# Substitutions in a Minibinder Directed at Cas2

The target was the CRISPR-associated endoribonuclease Cas2 from Bacillales.

Target sequence: MRRYVIVSYDISDPRRWRKVYKIVRGYGTHIQYSVFLCQLTERDEAELRELLLDVIHHSMDQVIFARLGTVQSKAAERNMTCIGRDFVPMDLKGFVF

Starting binder sequence: QSIRIRVKTKGALLALIRRYRRLYRRNRSRRRRLAFILRFLIVVYPVVNALNGEDDDDVDVDIDIEGIS

Backbone model:
Amino acid sequence: MRRYVIVSYDISDPRRWRKVYKIVRGYGTHIQYSVFLCQLTERDEAELRELLLDVIHHSMDQVIFARLGTVQSKAAERNMTCIGRDFVPMDLKGFVF
Amino acid sequence: QSIRIRVKTKGALLALIRRYRRLYRRNRSRRRRLAFILRFLIVVYPVVNALNGEDDDDVDVDIDIEGIS
Repeated sequence: MRRYVIVSYDISDPRRWRKVYKIVRGYGTHIQYSVFLCQLTERDEAELRELLLDVIHHSMDQVIFARLGTVQSKAAERNMTCIGRDFVPMDLKGFVF
Repeated sequence: QSIRIRVKTKGALLALIRRYRRLYRRNRSRRRRLAFILRFLIVVYPVVNALNGEDDDDVDVDIDIEGIS
């Protein structure tokens, strides 16, 4: 069964960053800087995790996986094409970094 | 060095965002990590919203954070 998984990474070294990018772009669609939306089986996710954990520096780098619901919702799939450009809700714009 | 978070509603996800906003403001030593997590959660919300539409429940989001905690 395939699931939507959002993968995001914060990689401190440019060479490792390019390696991570090349790996992740094989699994999903770029939606924002260092953020990908993937549709993965459990096997795909395990493979992706293994590849990323082999590349990142465990004390300097960070990767987040957000496993979402299954890919079976027809309405949700239509709405996914609208996310890749502007997706920050107005009530969240007040966050300061 | 991993953190696992599961949320079941859009409201719980917003509460999590608010919690990380507070941690970010209060935690100068982890500010880079907290900012990255917070930025990620802000991206997750519109994706979840598109997947579930108007429905607030049955938002099964399982978040794994790998790396320095």

All structures and binding effects described here were predicted by computation, not measured.

## Step 1. I17R

In the starting design, the first parent, I17 of the binder's first helix lay against target F95. According to the prediction, I17R probably made no difference to binding, and the parent was kept. The arginine found no steady partner, while binder I68 replaced R33 against target Q62. The contact between I17 and F95 thus appeared dispensable.

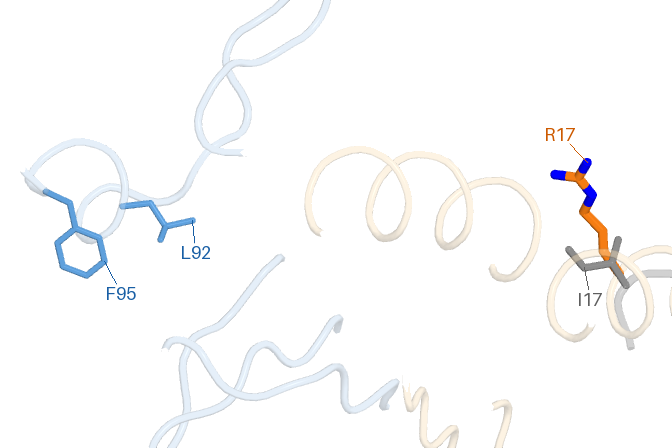
I17R near target L92 and F95, with the old side chain gray, the new one orange and target residues blue. Dashes in these pictures mark polar contacts in a single prediction; the text goes by what most predictions agree on, which may be fewer bonds.

## Step 2. Y24F + R32K + V61Y

Binder Y24 rested on target F97, R32 formed a salt bridge with target D10, and V61, in the second strand, touched target L68. Predicted engagement of the target by the Y24F + R32K + V61Y variant waned sharply, and the parent stayed. No reliable bound arrangement emerged. Tyrosine may have been too bulky at position 61, but the three effects could not be separated.

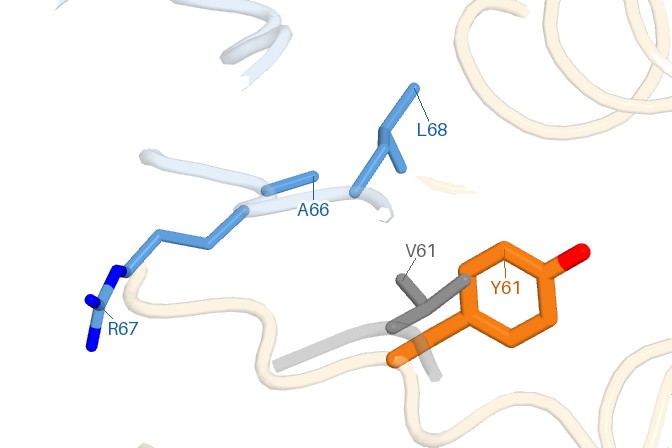
V61Y, laid onto the parent's pose, with target A66, R67 and L68.

## Step 3. L14Q + I17V + I63K

In the binder's first helix, L14 had no steady target contact and I17 touched target F95; binder I63, in the second strand, met target A66. The L14Q + I17V + I63K variant, modelled with the target, was seemingly a much weaker binder and was dropped. Its placement was uncertain. A charge beside nonpolar A66 could be costly, as could a polar residue at position 14 if the fold relied on leucine, but neither was tested alone.

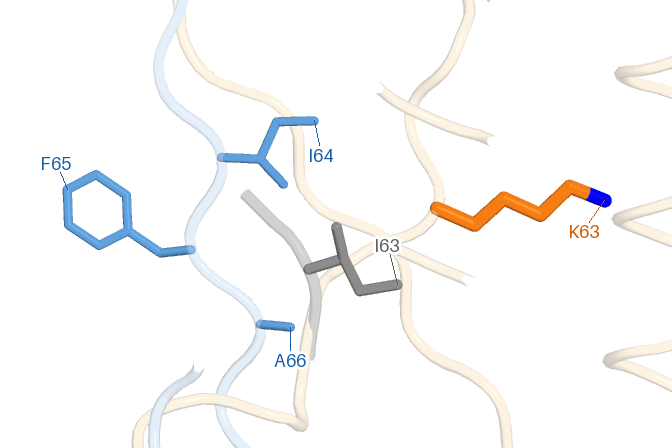
I63K, superimposed on the parent's pose, with target I64, F65 and A66.

## Step 4. F36M

F36, in the binder's second helix, lay across target S8, Y9, D10, Q62 and I64. F36M probably impaired binding in the model, so phenylalanine was retained. The variant could not be positioned with confidence. Methionine is hydrophobic but flexible, which suggested that this site needed the shape of a flat, rigid ring.

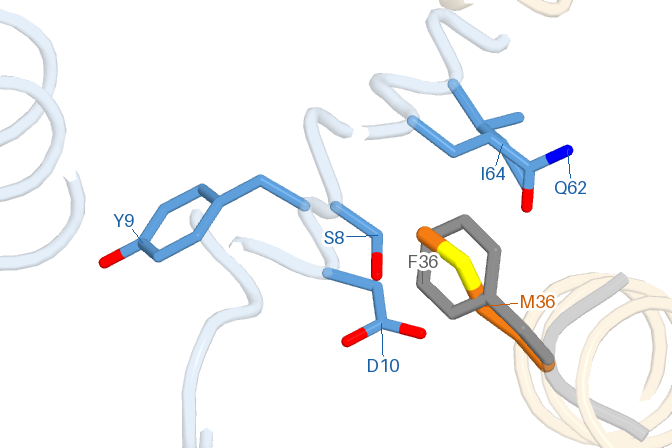
F36M with target S8, Y9, D10, Q62 and I64.

## Step 5. N52F

N52, near the end of the binder's second helix, had no lasting contact with the target. Computed engagement by the N52F variant intensified greatly, and it became the parent. The new ring settled against target L68, G69 and A76, while binder L51 let go of L68. Covering this nonpolar patch with a large hydrophobic side chain was the likely source of the gain.

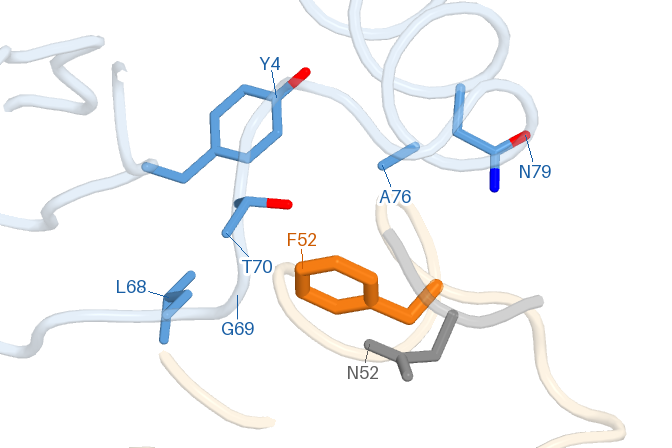
N52F with target Y4, L68, G69, T70, A76 and N79.

## Step 6. I63M

Binder I63 faced target A66 from within the strand that paired with the target's sheet. The modelled I63M variant was seemingly a weaker binder and was set aside. Methionine still reached A66, but binder D62 stopped packing against target R67, and binder D60 met target G69. Isoleucine, being β-branched, favors extended backbones and may have held the strand better.

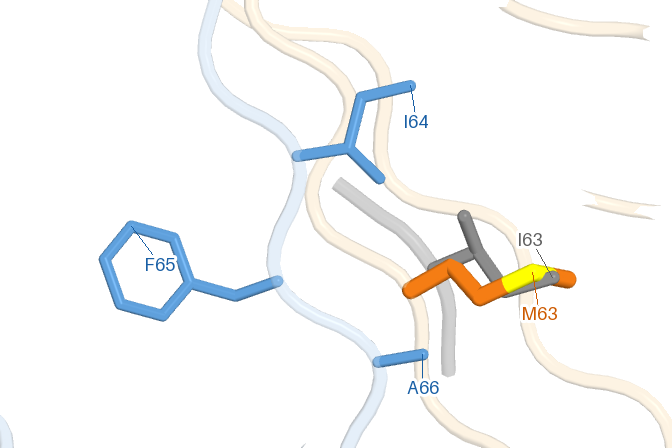
I63M with target I64, F65 and A66.

## Step 7. V47A

V47, in the binder's second helix, pressed on target I6. V47A probably left predicted binding unchanged and was not adopted. Alanine only grazed target I6, L68, M80 and I83. Binder L51 left target I83 and took over L68 and G69 from binder F52, while binder A50 packed against target N79. This rearrangement may have offset the smaller side chain.

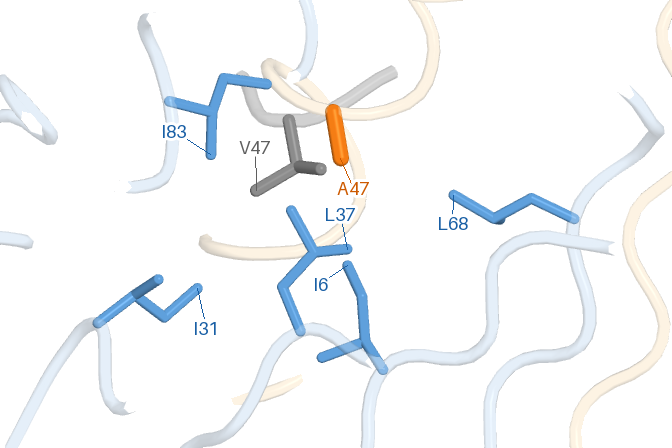
V47A with target I6, I31, L37, L68 and I83.

## Step 8. G53L

G53, in the loop after the binder's second helix, only brushed target N79. Engagement by the G53L variant was predicted to wane, and the parent stood. Leucine made no firmer contact, and nearby packing reshuffled: binder L51 traded target I83 for L68, and binder F52 traded L68 for V71. Glycine may have allowed a backbone turn that leucine adopts poorly.

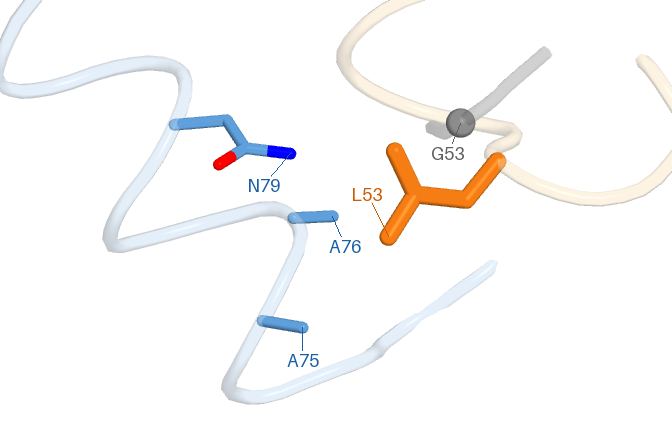
G53L with target A75, A76 and N79.

## Step 9. F40L

F40, midway along the binder's second helix, covered target I6, S8, I64 and A66. Modelled in the complex, the F40L variant was seemingly a far weaker binder and was discarded. Leucine kept I6 and A66 but lost S8 and I64, and the binder shifted on the target. It was probably too small to span both target strands as the ring had.

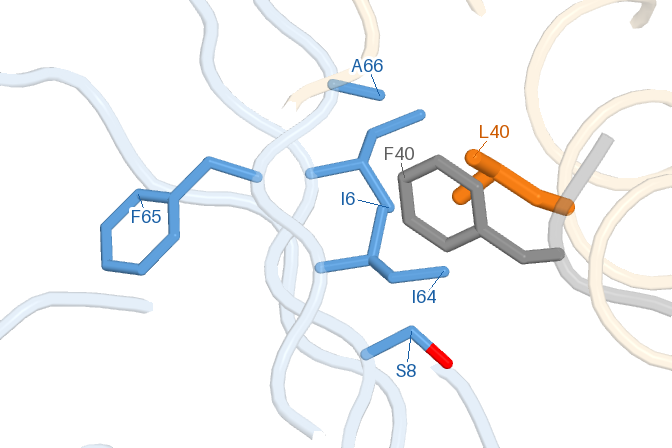
F40L with target I6, S8, I64, F65 and A66.

## Step 10. A50R

Binder A50, late in the second helix, formed a backbone hydrogen bond to target N79. By computation, A50R probably had no effect on binding, so the parent continued. Arginine preserved the bond and leaned on target I83 but formed no salt bridge. The position apparently had room for a long side chain without rewarding it.

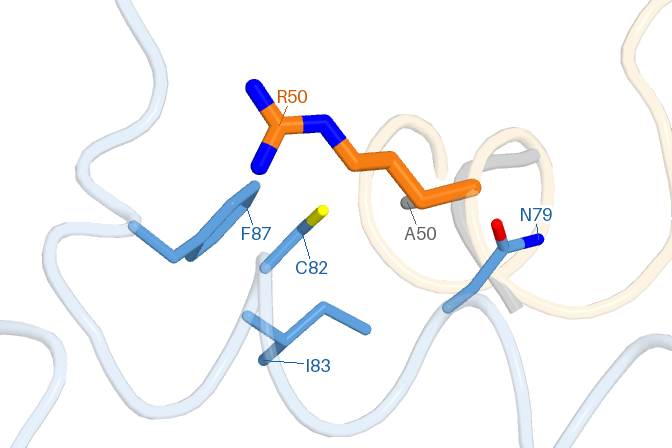
A50R with target N79, C82, I83 and F87.

## Step 11. F36Q

The parent's F36 still sat on target S8, Y9, D10, Q62 and I64. Predicted engagement by the F36Q variant fell steeply, and the substitution was not kept. No dependable complex was obtained. Glutamine offered hydrogen-bonding groups to a partly polar site but, like methionine, lacked a ring, which may have been the shared shortcoming.

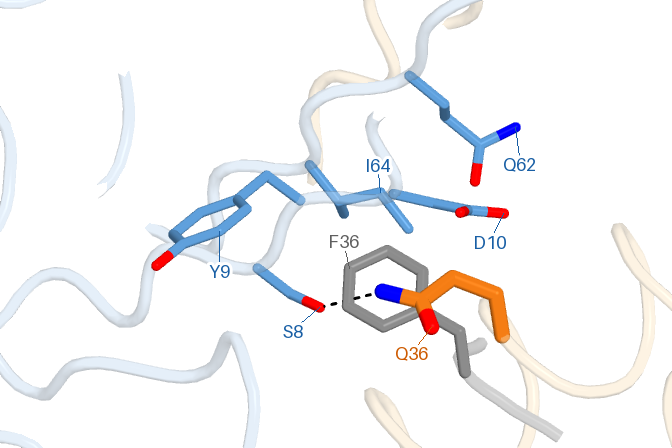
F36Q with target S8, Y9, D10, Q62 and I64.

## Step 12. F40V

Binder F40 bridged target I6 and S8 on one strand and I64 and A66 on another. The F40V variant, as modelled, was seemingly a much weaker binder, and the parent remained. Valine reached only I64, the binder moved, and its F52 came away from target L68 and G69. Together with F40L, this implied that smaller aliphatic side chains could not fill the site.

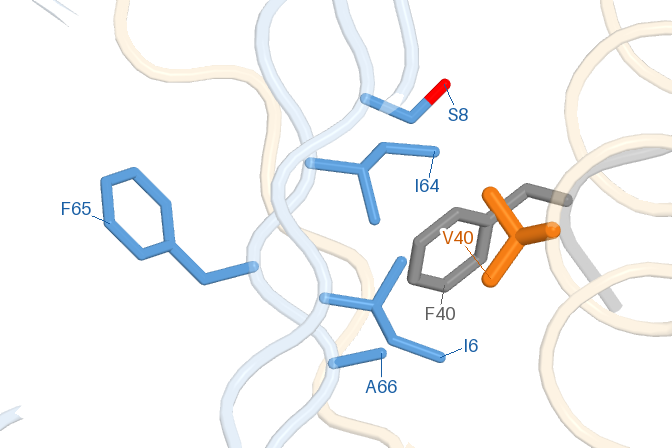
F40V with target I6, S8, I64, F65 and A66.

## Step 13. F36V + R39Y + G67S

Binder F36 occupied the site between target S8 and Q62, R39 in the same helix lay on target F97, and G67 in the tail skimmed target H58 and D61. F36V + R39Y + G67S probably impaired binding severely in the prediction and was abandoned. No trustworthy pose was found. Removing the ring at position 36 fitted the earlier pattern, although the other substitutions may have contributed.

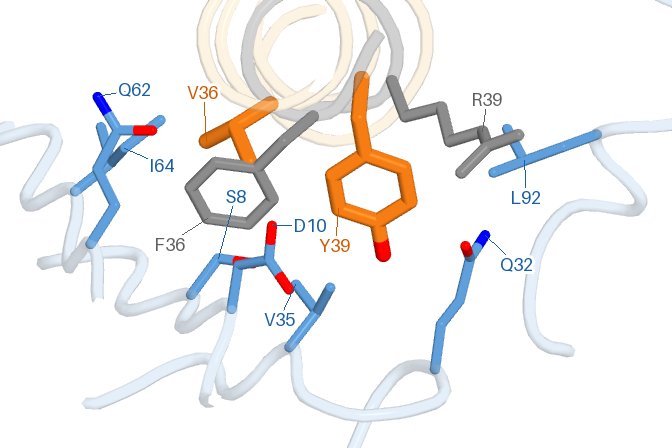
F36V and R39Y, laid onto the parent's pose, with target S8, D10, Q32, V35, Q62, I64 and L92.

## Step 14. E66Y

E66, ending the binder's second strand, made a salt bridge with target R49, touched L53 and paired with the backbone of V63. Modelled engagement by the E66Y variant intensified, making it the new parent. Tyrosine kept the backbone pairing, hydrogen-bonded to R49 and packed against R49, L53 and F65. The broader packing plausibly outweighed the lost salt bridge. Elsewhere, binder L51 left target I83 and reclaimed L68 from binder F52.

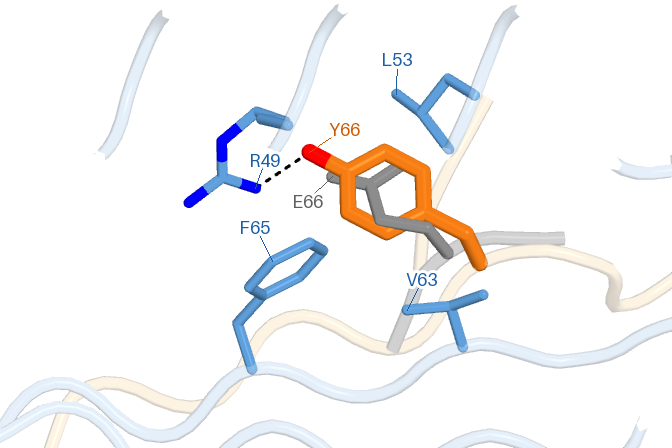
E66Y with target R49, L53, V63 and F65.

## Step 15. A50K

In this parent, binder A50 touched target N79 and I83 and retained its backbone hydrogen bond to N79. The A50K variant, modelled with the target, was seemingly no different as a binder and was not carried forward. Lysine kept only the I83 contact. As with arginine, the charge found no partner, which perhaps explained the indifference.

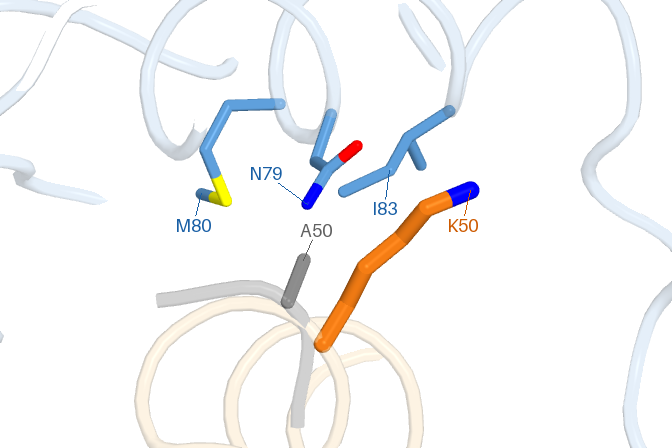
A50K with target N79, M80 and I83.

## Step 16. F36H + D64E + I68N

Binder F36 contacted target S8, Y9, D10, Q62 and I64. In the strand, binder D64 formed salt bridges with target R49 and R67 and backbone bonds with F65; in the tail, binder I68 lightly touched target H58 and Q62. F36H + D64E + I68N probably improved binding, as computed, and replaced the parent.

Histidine hydrogen-bonded to target S8 and Q62 while still packing on Y9, D10, Q62 and I64. Binder E64 kept F65 and R67 but lost R49, and binder N68 added a backbone hydrogen bond with target H58. A polar ring may suit position 36 by combining flatness with hydrogen bonding, but no single substitution could be credited.

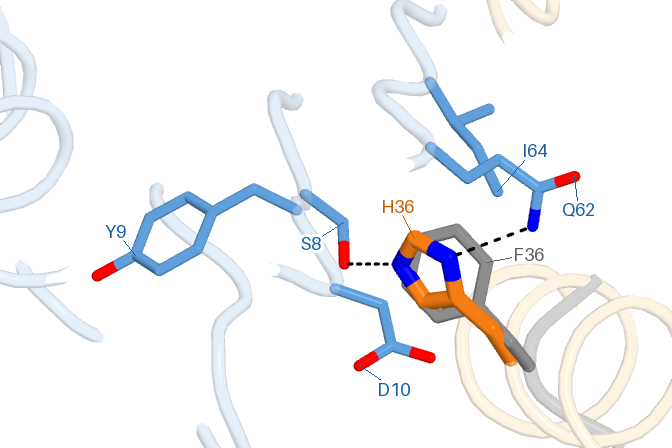
F36H with target S8, Y9, D10, Q62 and I64.

## The best design

The best design carried F36H + N52F + D64E + E66Y + I68N. It was predicted to bind far better than the start, with a confidently modelled interface.

Final binder sequence: QSIRIRVKTKGALLALIRRYRRLYRRNRSRRRRLAHILRFLIVVYPVVNALFGEDDDDVDVDIEIYGNS

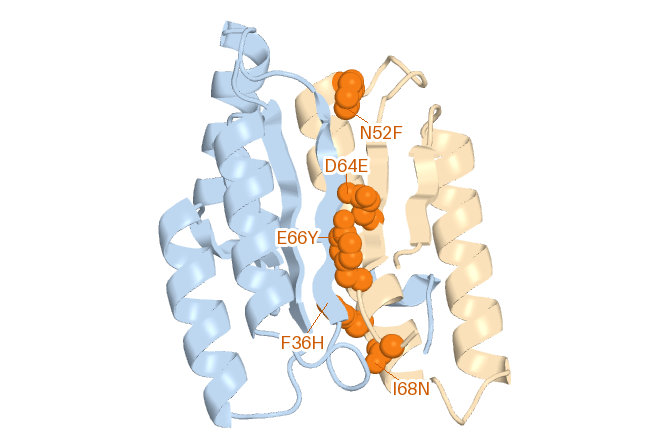
The whole final complex, with the target pale blue, the binder pale orange and side chains that differ from the start as orange spheres.

## What the target wants from a binder

The predictions favored a helix laid across the target's sheet, with rings at binder positions 36 and 40. Position 40 needed the reach of phenylalanine over target I6, S8, I64 and A66. Position 36, beside polar target S8 and Q62, accepted phenylalanine or, in combination with other substitutions, histidine. Phenylalanine at binder position 52 gave the largest predicted gain, although it held no steady target contact in the final model, so its role remained uncertain.

They also favored a strand paired with target V63, F65 and R67 through binder positions 66, 64 and 62. Tyrosine suited position 66, against target R49, L53 and F65; isoleucine suited position 63; and acidic residues at 62 and 64 complemented target R67.

Binder positions 17, 47 and 50 tolerated the single substitutions tried, without benefit. The changes to avoid, by these predictions, were ringless side chains at 36, smaller ones at 40, methionine at 63 and leucine in place of the loop glycine at 53.